Recognition of a DUF1272 protein by an antibody Fv

The target was a DUF1272 domain-containing protein, represented by a short, cysteine-rich sequence. Its site consisted mainly of a charged, proline-containing stretch near the C terminus and a neighbouring patch of phenylalanine, asparagine and cysteine.

Target sequence: MLQLRPNCECCDRDLPPEARDAMICTFECTFCADCSETRFKGACPNCGGELVRRPIRPADKLKKYPPSQDRIRKPHPECAAA

Starting Fv: VH: EVQLVQSGPELKKPGASVKVSCKASGYDFIAYLMNWVRQAPGQGLEWMGWINTLNGKPTYADDFKGRFVFSLDTSVSTAYLQISSLKAEDTAVYYCERLPSSSNWGQGTLVTVSS VL: DIQVTQSPSSLSASVGDRVTITCITSTDIGHLLNWYQQKPGKVPKLLISGASRLQPGVPSRFSGSGSGTDFTLTISSLQPEDVATYYCLQDYSLTFTFGQGTKVEIK

Co-folded model of the target and the binder:
Amino acid sequence: MLQLRPNCECCDRDLPPEARDAMICTFECTFCADCSETRFKGACPNCGGELVRRPIRPADKLKKYPPSQDRIRKPHPECAAA
Amino acid sequence: EVQLVQSGPELKKPGASVKVSCKASGYDFIAYLMNWVRQAPGQGLEWMGWINTLNGKPTYADDFKGRFVFSLDTSVSTAYLQISSLKAEDTAVYYCERLPSSSNWGQGTLVTVSS
Amino acid sequence: DIQVTQSPSSLSASVGDRVTITCITSTDIGHLLNWYQQKPGKVPKLLISGASRLQPGVPSRFSGSGSGTDFTLTISSLQPEDVATYYCLQDYSLTFTFGQGTKVEIK
């Protein structure tokens, strides 16, 4: 089941389940659209694969299938202030 | 339940090598980086480096570039620390830690280097 | 590398006292500082991540504050079980840095 991670791995910005600007790779590494575009040029810094818009889980399904509570923040060279 | 189980204590002579294992369970191993942390007897925590568990790329603190090698076996969700050319000052407890933002620690592995 | 200066190196206080531990970083790290507790003979345990985010199961007498370069861990009312060494860790940069530690004892 798709893991809805609570934050951008790069900048730590909150990405709630309803966010329209959360981007994911095939391994579900999660970034905000701004970091994806400006820092990584649409490629996941972990696997090199494409970053695509995360699907929004319907509100009634979130009650039974809640989002992840685990914040994952990893340092990447591209995340440091330019 | 998240668990990090490390290999048992090691007694080594100077010049030998050691390989410490850290077996992870209860979570998606490749989603979380793995830190290695050293604590010499009576001393503070010392960050050694981390390894990206998805792509296998290590990052070492300056003092740990050389004789210290991080590696993985993702098929068994295990991280490894290898120390070559052991010196007496390598005597310490070595911990693995899952990334700081969602931290879990191994129980530590005492490595004793004595002539 | 980012330098982290933790103070004090040790302190002794009475049960019920307010205890404050400080970490100062050599550069602005935003909120990316974590606090760990290590009780004697035990493995370290995360108390607070992201400067102020209290971890599950950690008593509410622990709090963290600060951003940029100045960070504080506060124990509002020291208890006997809080005897430990406390460490901060910056995880902003590619190379992480622990503070030197603060040993907390009861008078």

Each chain is numbered sequentially as shown, with antibody residues labelled heavy or light and target residues left unlabelled. All structures and outcomes were computed rather than measured, with each effect drawn from a comparison of predicted interfaces.

In the starting design, which served as the first lead, heavy CDR1 met F27, D70, I72 and K74, while heavy CDR2 gathered around N46. The light chain reached D12, R71, R73 and the run from P75 to P77.

The first variant changed L to I at heavy position 33 and R to D at light position 53. With these edits in place, predicted affinity fell sharply. Heavy L33 had rested against K74, and light R53 against R71 despite their like charges. An aspartate might seem a better partner for R71, but the variant could not be placed reliably, so no new contacts could explain the loss. The starting design was kept.

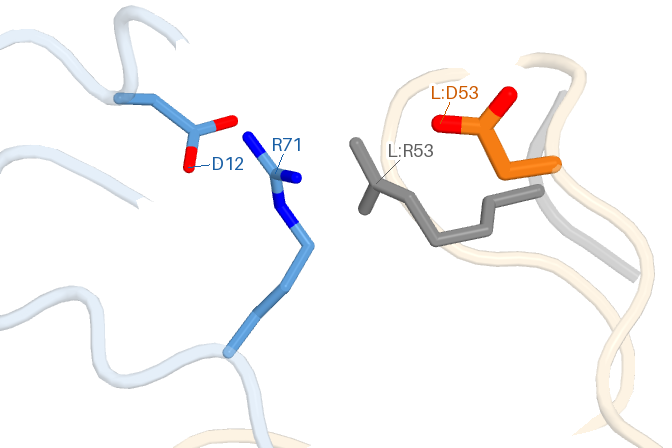
R to D at light position 53, overlaid on the earlier pose near D12 and R71, with the old side chain gray, the new one orange and target residues blue. Dashes in these pictures mark polar contacts in a single prediction; the text counts only contacts that most of the models share.

The next variant, H to K at light position 31 with L to V at light position 94, had a computed affinity similar to that of the current lead. The lysine gave up the histidine's hydrogen bond to D12, while the smaller valine still touched P75, H76 and P77. That bond therefore seemed dispensable here. Neither edit was retained.

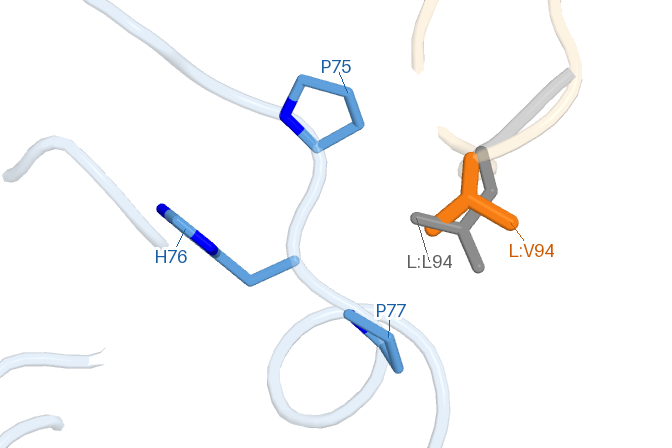
L to V at light position 94, beside P75, H76 and P77.

For L to M at heavy position 54 with L to E at light position 94, the prediction was better binding. Methionine kept the leucine's contacts with F27, N46 and C47 and also reached C29, as a longer, flexible side chain can. Light E94 touched only P77, and light Y92 gained contact with A80. Either region could have supplied the benefit, and this variant became the current lead.

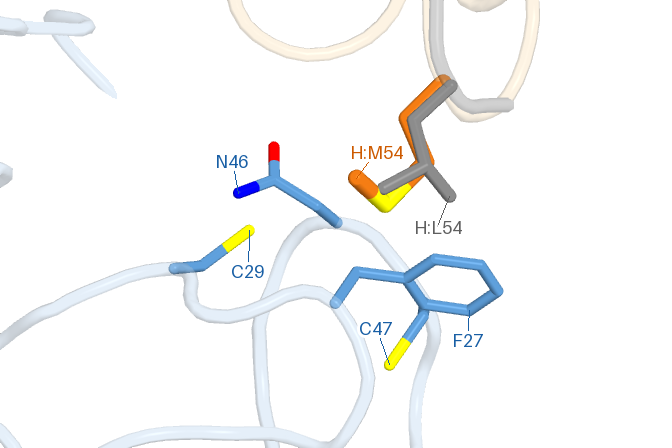
L to M at heavy position 54, among F27, C29, N46 and C47.

Judged against the current lead, a variant with A to L at heavy position 31, M to L at heavy 54 and S to Q at heavy 101 had greatly diminished predicted binding. Heavy L54 no longer reached C29. Heavy L31 kept the backbone hydrogen bond to K74, and heavy Q101, like the serine, only grazed R71. Lost reach or poorly accommodated bulk may have mattered, but the contacts hardly explained so large a drop. The edits were discarded.

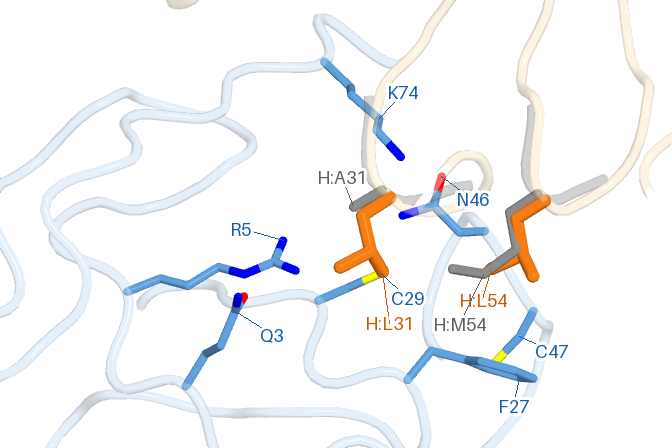
M to L at heavy position 54 and A to L at heavy 31, with target residues including R5, F27, C29, N46 and K74.

Another variant combined P to S at heavy position 100, S to R at heavy 102 and Y to F at light 92, and its modelled binding was stronger than the current lead's. Heavy position 100 traded contact with R73 for a hydrogen bond to D70, and heavy R102 lay against D70 where the serine had held no steady contact. Heavy R98 gained a salt bridge to D70, and heavy S101 a backbone bond to R71. Light F92 stayed on A80 without the tyrosine's backbone bond to R73. Removing proline may have let heavy CDR3 settle around the aspartate, although no edit was isolated. All three were carried forward.

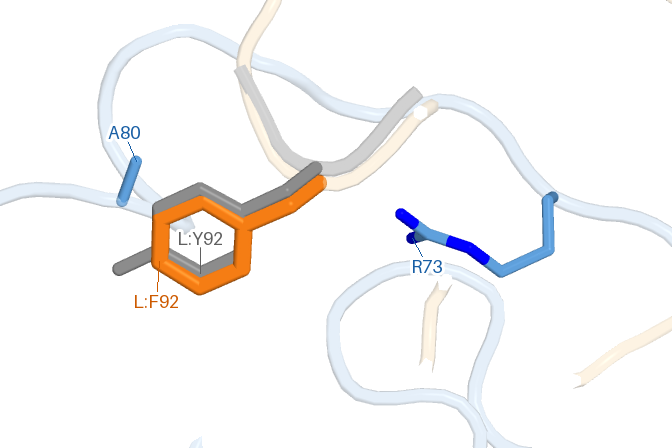
Y to F at light position 92, near R73 and A80.

Once Y to W at heavy position 32, R to T at light 53 and F to W at light 92 were introduced, expected affinity was much lower. Heavy W32 touched D70, R71 and I72 but lacked the tyrosine's hydrogen bond to D70, and the bonds from heavy R98, S100 and S101 disappeared. Light T53 lost the arginine's salt bridge to D12 and its contact with R71. Light W92 added a backbone bond to R73, apparently poor compensation for the broken polar network. The current lead stood.

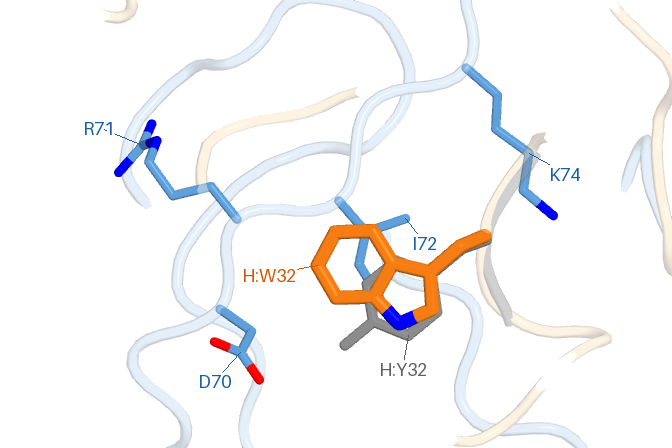
Y to W at heavy position 32, beside D70, R71, I72 and K74.

The variant with N to Y at heavy position 55 and E to I at light position 94 came out far below the current lead in computed affinity. Tyrosine replaced a hydrogen bond to the N46 backbone with simple packing, while light I94 remained on P77. Heavy M54 also left C29, and light F92 left A80, suggesting that the disturbance spread to neighbours. Both edits were dropped.

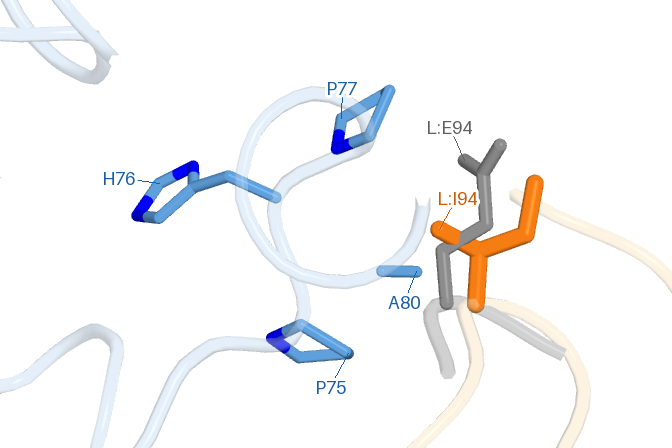
E to I at light position 94, near P75, H76, P77 and A80.

For I to L at heavy position 30, Y to N at heavy 32 and S to F at heavy 100, the prediction was far worse binding. Heavy L30 lost contact with F27, and neither heavy N32 nor heavy F100 kept its predecessor's hydrogen bond to D70. The phenylalanine spread over I72, R73 and P75, but added packing seemed no substitute for satisfying the carboxylate. The current lead was unchanged.

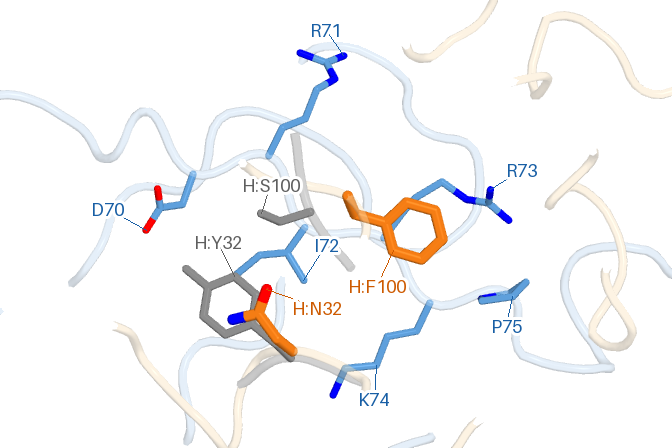
S to F at heavy position 100 and Y to N at heavy 32, along the stretch from D70 to P75.

Compared with the current lead, L to I at heavy position 99 with D to Q at light position 91 conferred much weaker modelled binding. Heavy I99 lost a glancing contact with R73, light Q91 preserved the backbone bond to it, and light F92 slipped from A80. Removing a negative charge near R73 was a plausible cost, though these modest contact changes did not establish the cause. Neither edit was kept.

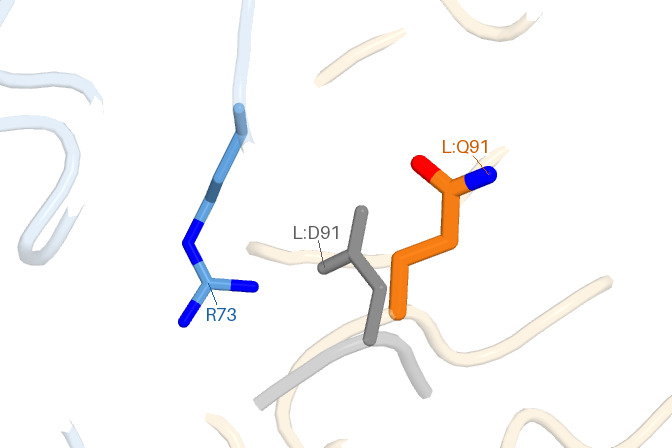
D to Q at light position 91, beside R73.

The next variant paired N to L at heavy position 52 with F to Y at light position 92, and its predicted binding was far weaker than the current lead's. Leucine could not reproduce the asparagine's hydrogen bond to N46 and met H76 instead, while heavy M54 lost C29. Light Y92 exchanged contact with A80 for a backbone bond to R73. The asparagine may have helped hold heavy CDR2 in place. The variant was set aside.

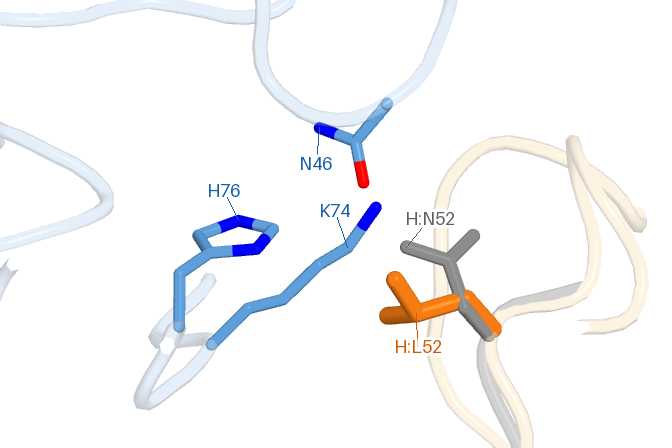
N to L at heavy position 52, with N46, K74 and H76.

With L to I at heavy position 33 and L to Y at heavy position 99 in the sequence, predicted affinity rose. Heavy I33 still rested on K74, and heavy Y99 still only brushed R73. Nearby, however, heavy S100 gained contact with I72 and heavy R102 a backbone bond to D70, suggesting an indirect adjustment of the loop. This became the current lead. Tolerance of heavy I33 here also cast suspicion on light D53 in the first variant, although the backgrounds differed.

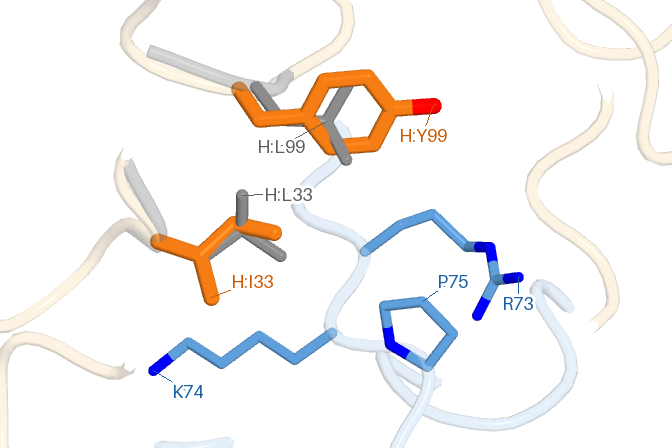
L to I at heavy position 33 and L to Y at heavy 99, near R73, K74 and P75.

The variant with R to S at heavy position 102 and E to L at light position 94 had lower computed affinity than the current lead. Heavy S102 and S101 each added a hydrogen bond to D70, but the arginine's packing against Q69 and D70 was gone. Light L94 kept P77, while light F92 lost A80. The lost packing may have outweighed the extra bonds, and the edits were not adopted.

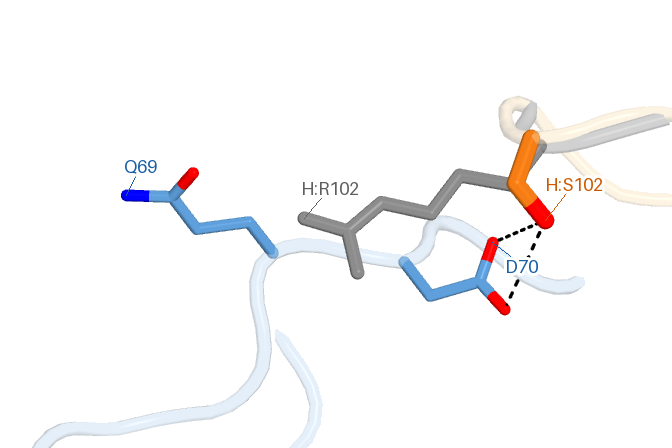
R to S at heavy position 102, beside Q69 and D70.

For I to L at heavy position 30 with A to S at heavy position 31, the expectation was about the same binding. Heavy L30 again left F27, whereas heavy S31 kept the backbone bond to K74 and added a hydrogen bond to R5. The changes may have cancelled, or both may have mattered little. The current lead remained.

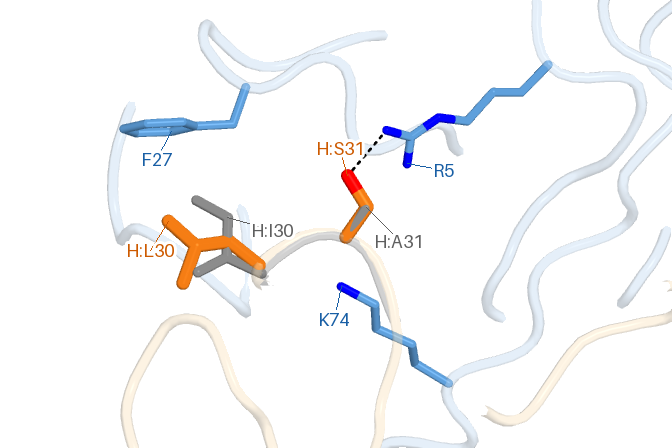
A to S at heavy position 31 and I to L at heavy 30, with R5, F27 and K74.

Set against the current lead, R to H at heavy position 98, S to A at heavy 100 and R to D at heavy 102 sharply reduced predicted binding. All three positions had engaged D70. Now heavy H98 and D102 made no steady contact, and heavy A100 only skimmed D70 and R71. Stripping away the aspartate's partners while placing another acid nearby probably explained the loss. None was retained.

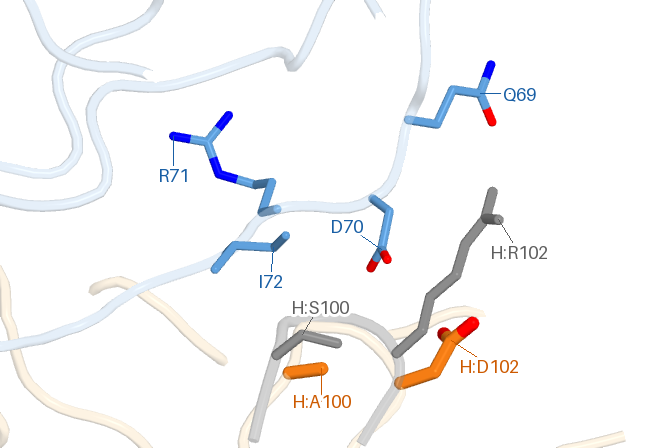
S to A at heavy position 100 and R to D at heavy 102, near Q69, D70, R71 and I72.

A further variant carried A to L at heavy position 31 and Y to G at heavy position 32, and its modelled binding was much weaker than the current lead's. Heavy L31 reached R5, and the backbone bond to K74 passed to heavy G32. The tyrosine's hold on D70 and I72 vanished, as did the contact of heavy S100 with I72 and the backbone bond of heavy R102 to D70. The ring may thus have supported heavy CDR3 as well. These edits were also discarded.

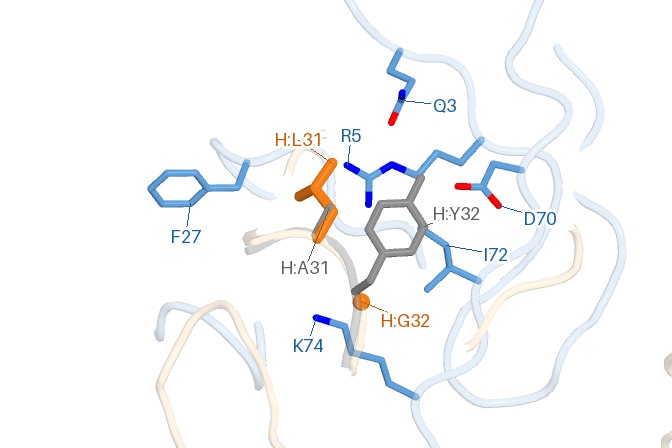
A to L at heavy position 31 and Y to G at heavy 32, with target residues including R5, D70, I72 and K74.

The best design overall carried heavy I33, M54, Y99, S100 and R102 with light F92 and E94. It was predicted to bind far better than the starting Fv, through a confidently modelled interface.

Final Fv: VH: EVQLVQSGPELKKPGASVKVSCKASGYDFIAYIMNWVRQAPGQGLEWMGWINTMNGKPTYADDFKGRFVFSLDTSVSTAYLQISSLKAEDTAVYYCERYSSRSNWGQGTLVTVSS VL: DIQVTQSPSSLSASVGDRVTITCITSTDIGHLLNWYQQKPGKVPKLLISGASRLQPGVPSRFSGSGSGTDFTLTISSLQPEDVATYYCLQDFSETFTFGQGTKVEIK

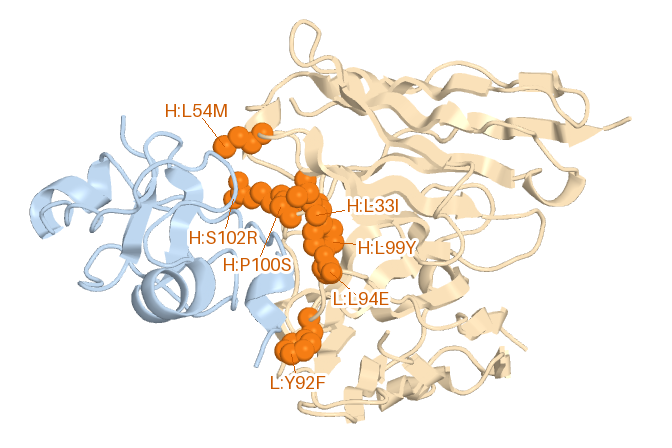
The whole final complex, with the target pale blue, the Fv pale orange and side chains that differ from the start as orange spheres.

Taken together, the predictions favored surrounding D70 with hydroxyl groups at heavy positions 32 and 100 and arginines at heavy 98 and 102. At the neighbouring patch they favored flexible methionine at heavy 54, flanked by asparagines at heavy 52 and 55 that bonded to N46. Preferred designs matched charges, with light R53 against D12 and light D91 against R73. They also kept aromatic rings, heavy W50 and light F96 on P75 and light F92 on A80, with light E94 beside P77. Because edits always came in groups, these preferences remained inferences. The changes to avoid were those that removed the polar partners of D70 or N46, brought an acid toward D70, or replaced heavy Y32, even when they offered more packing in return.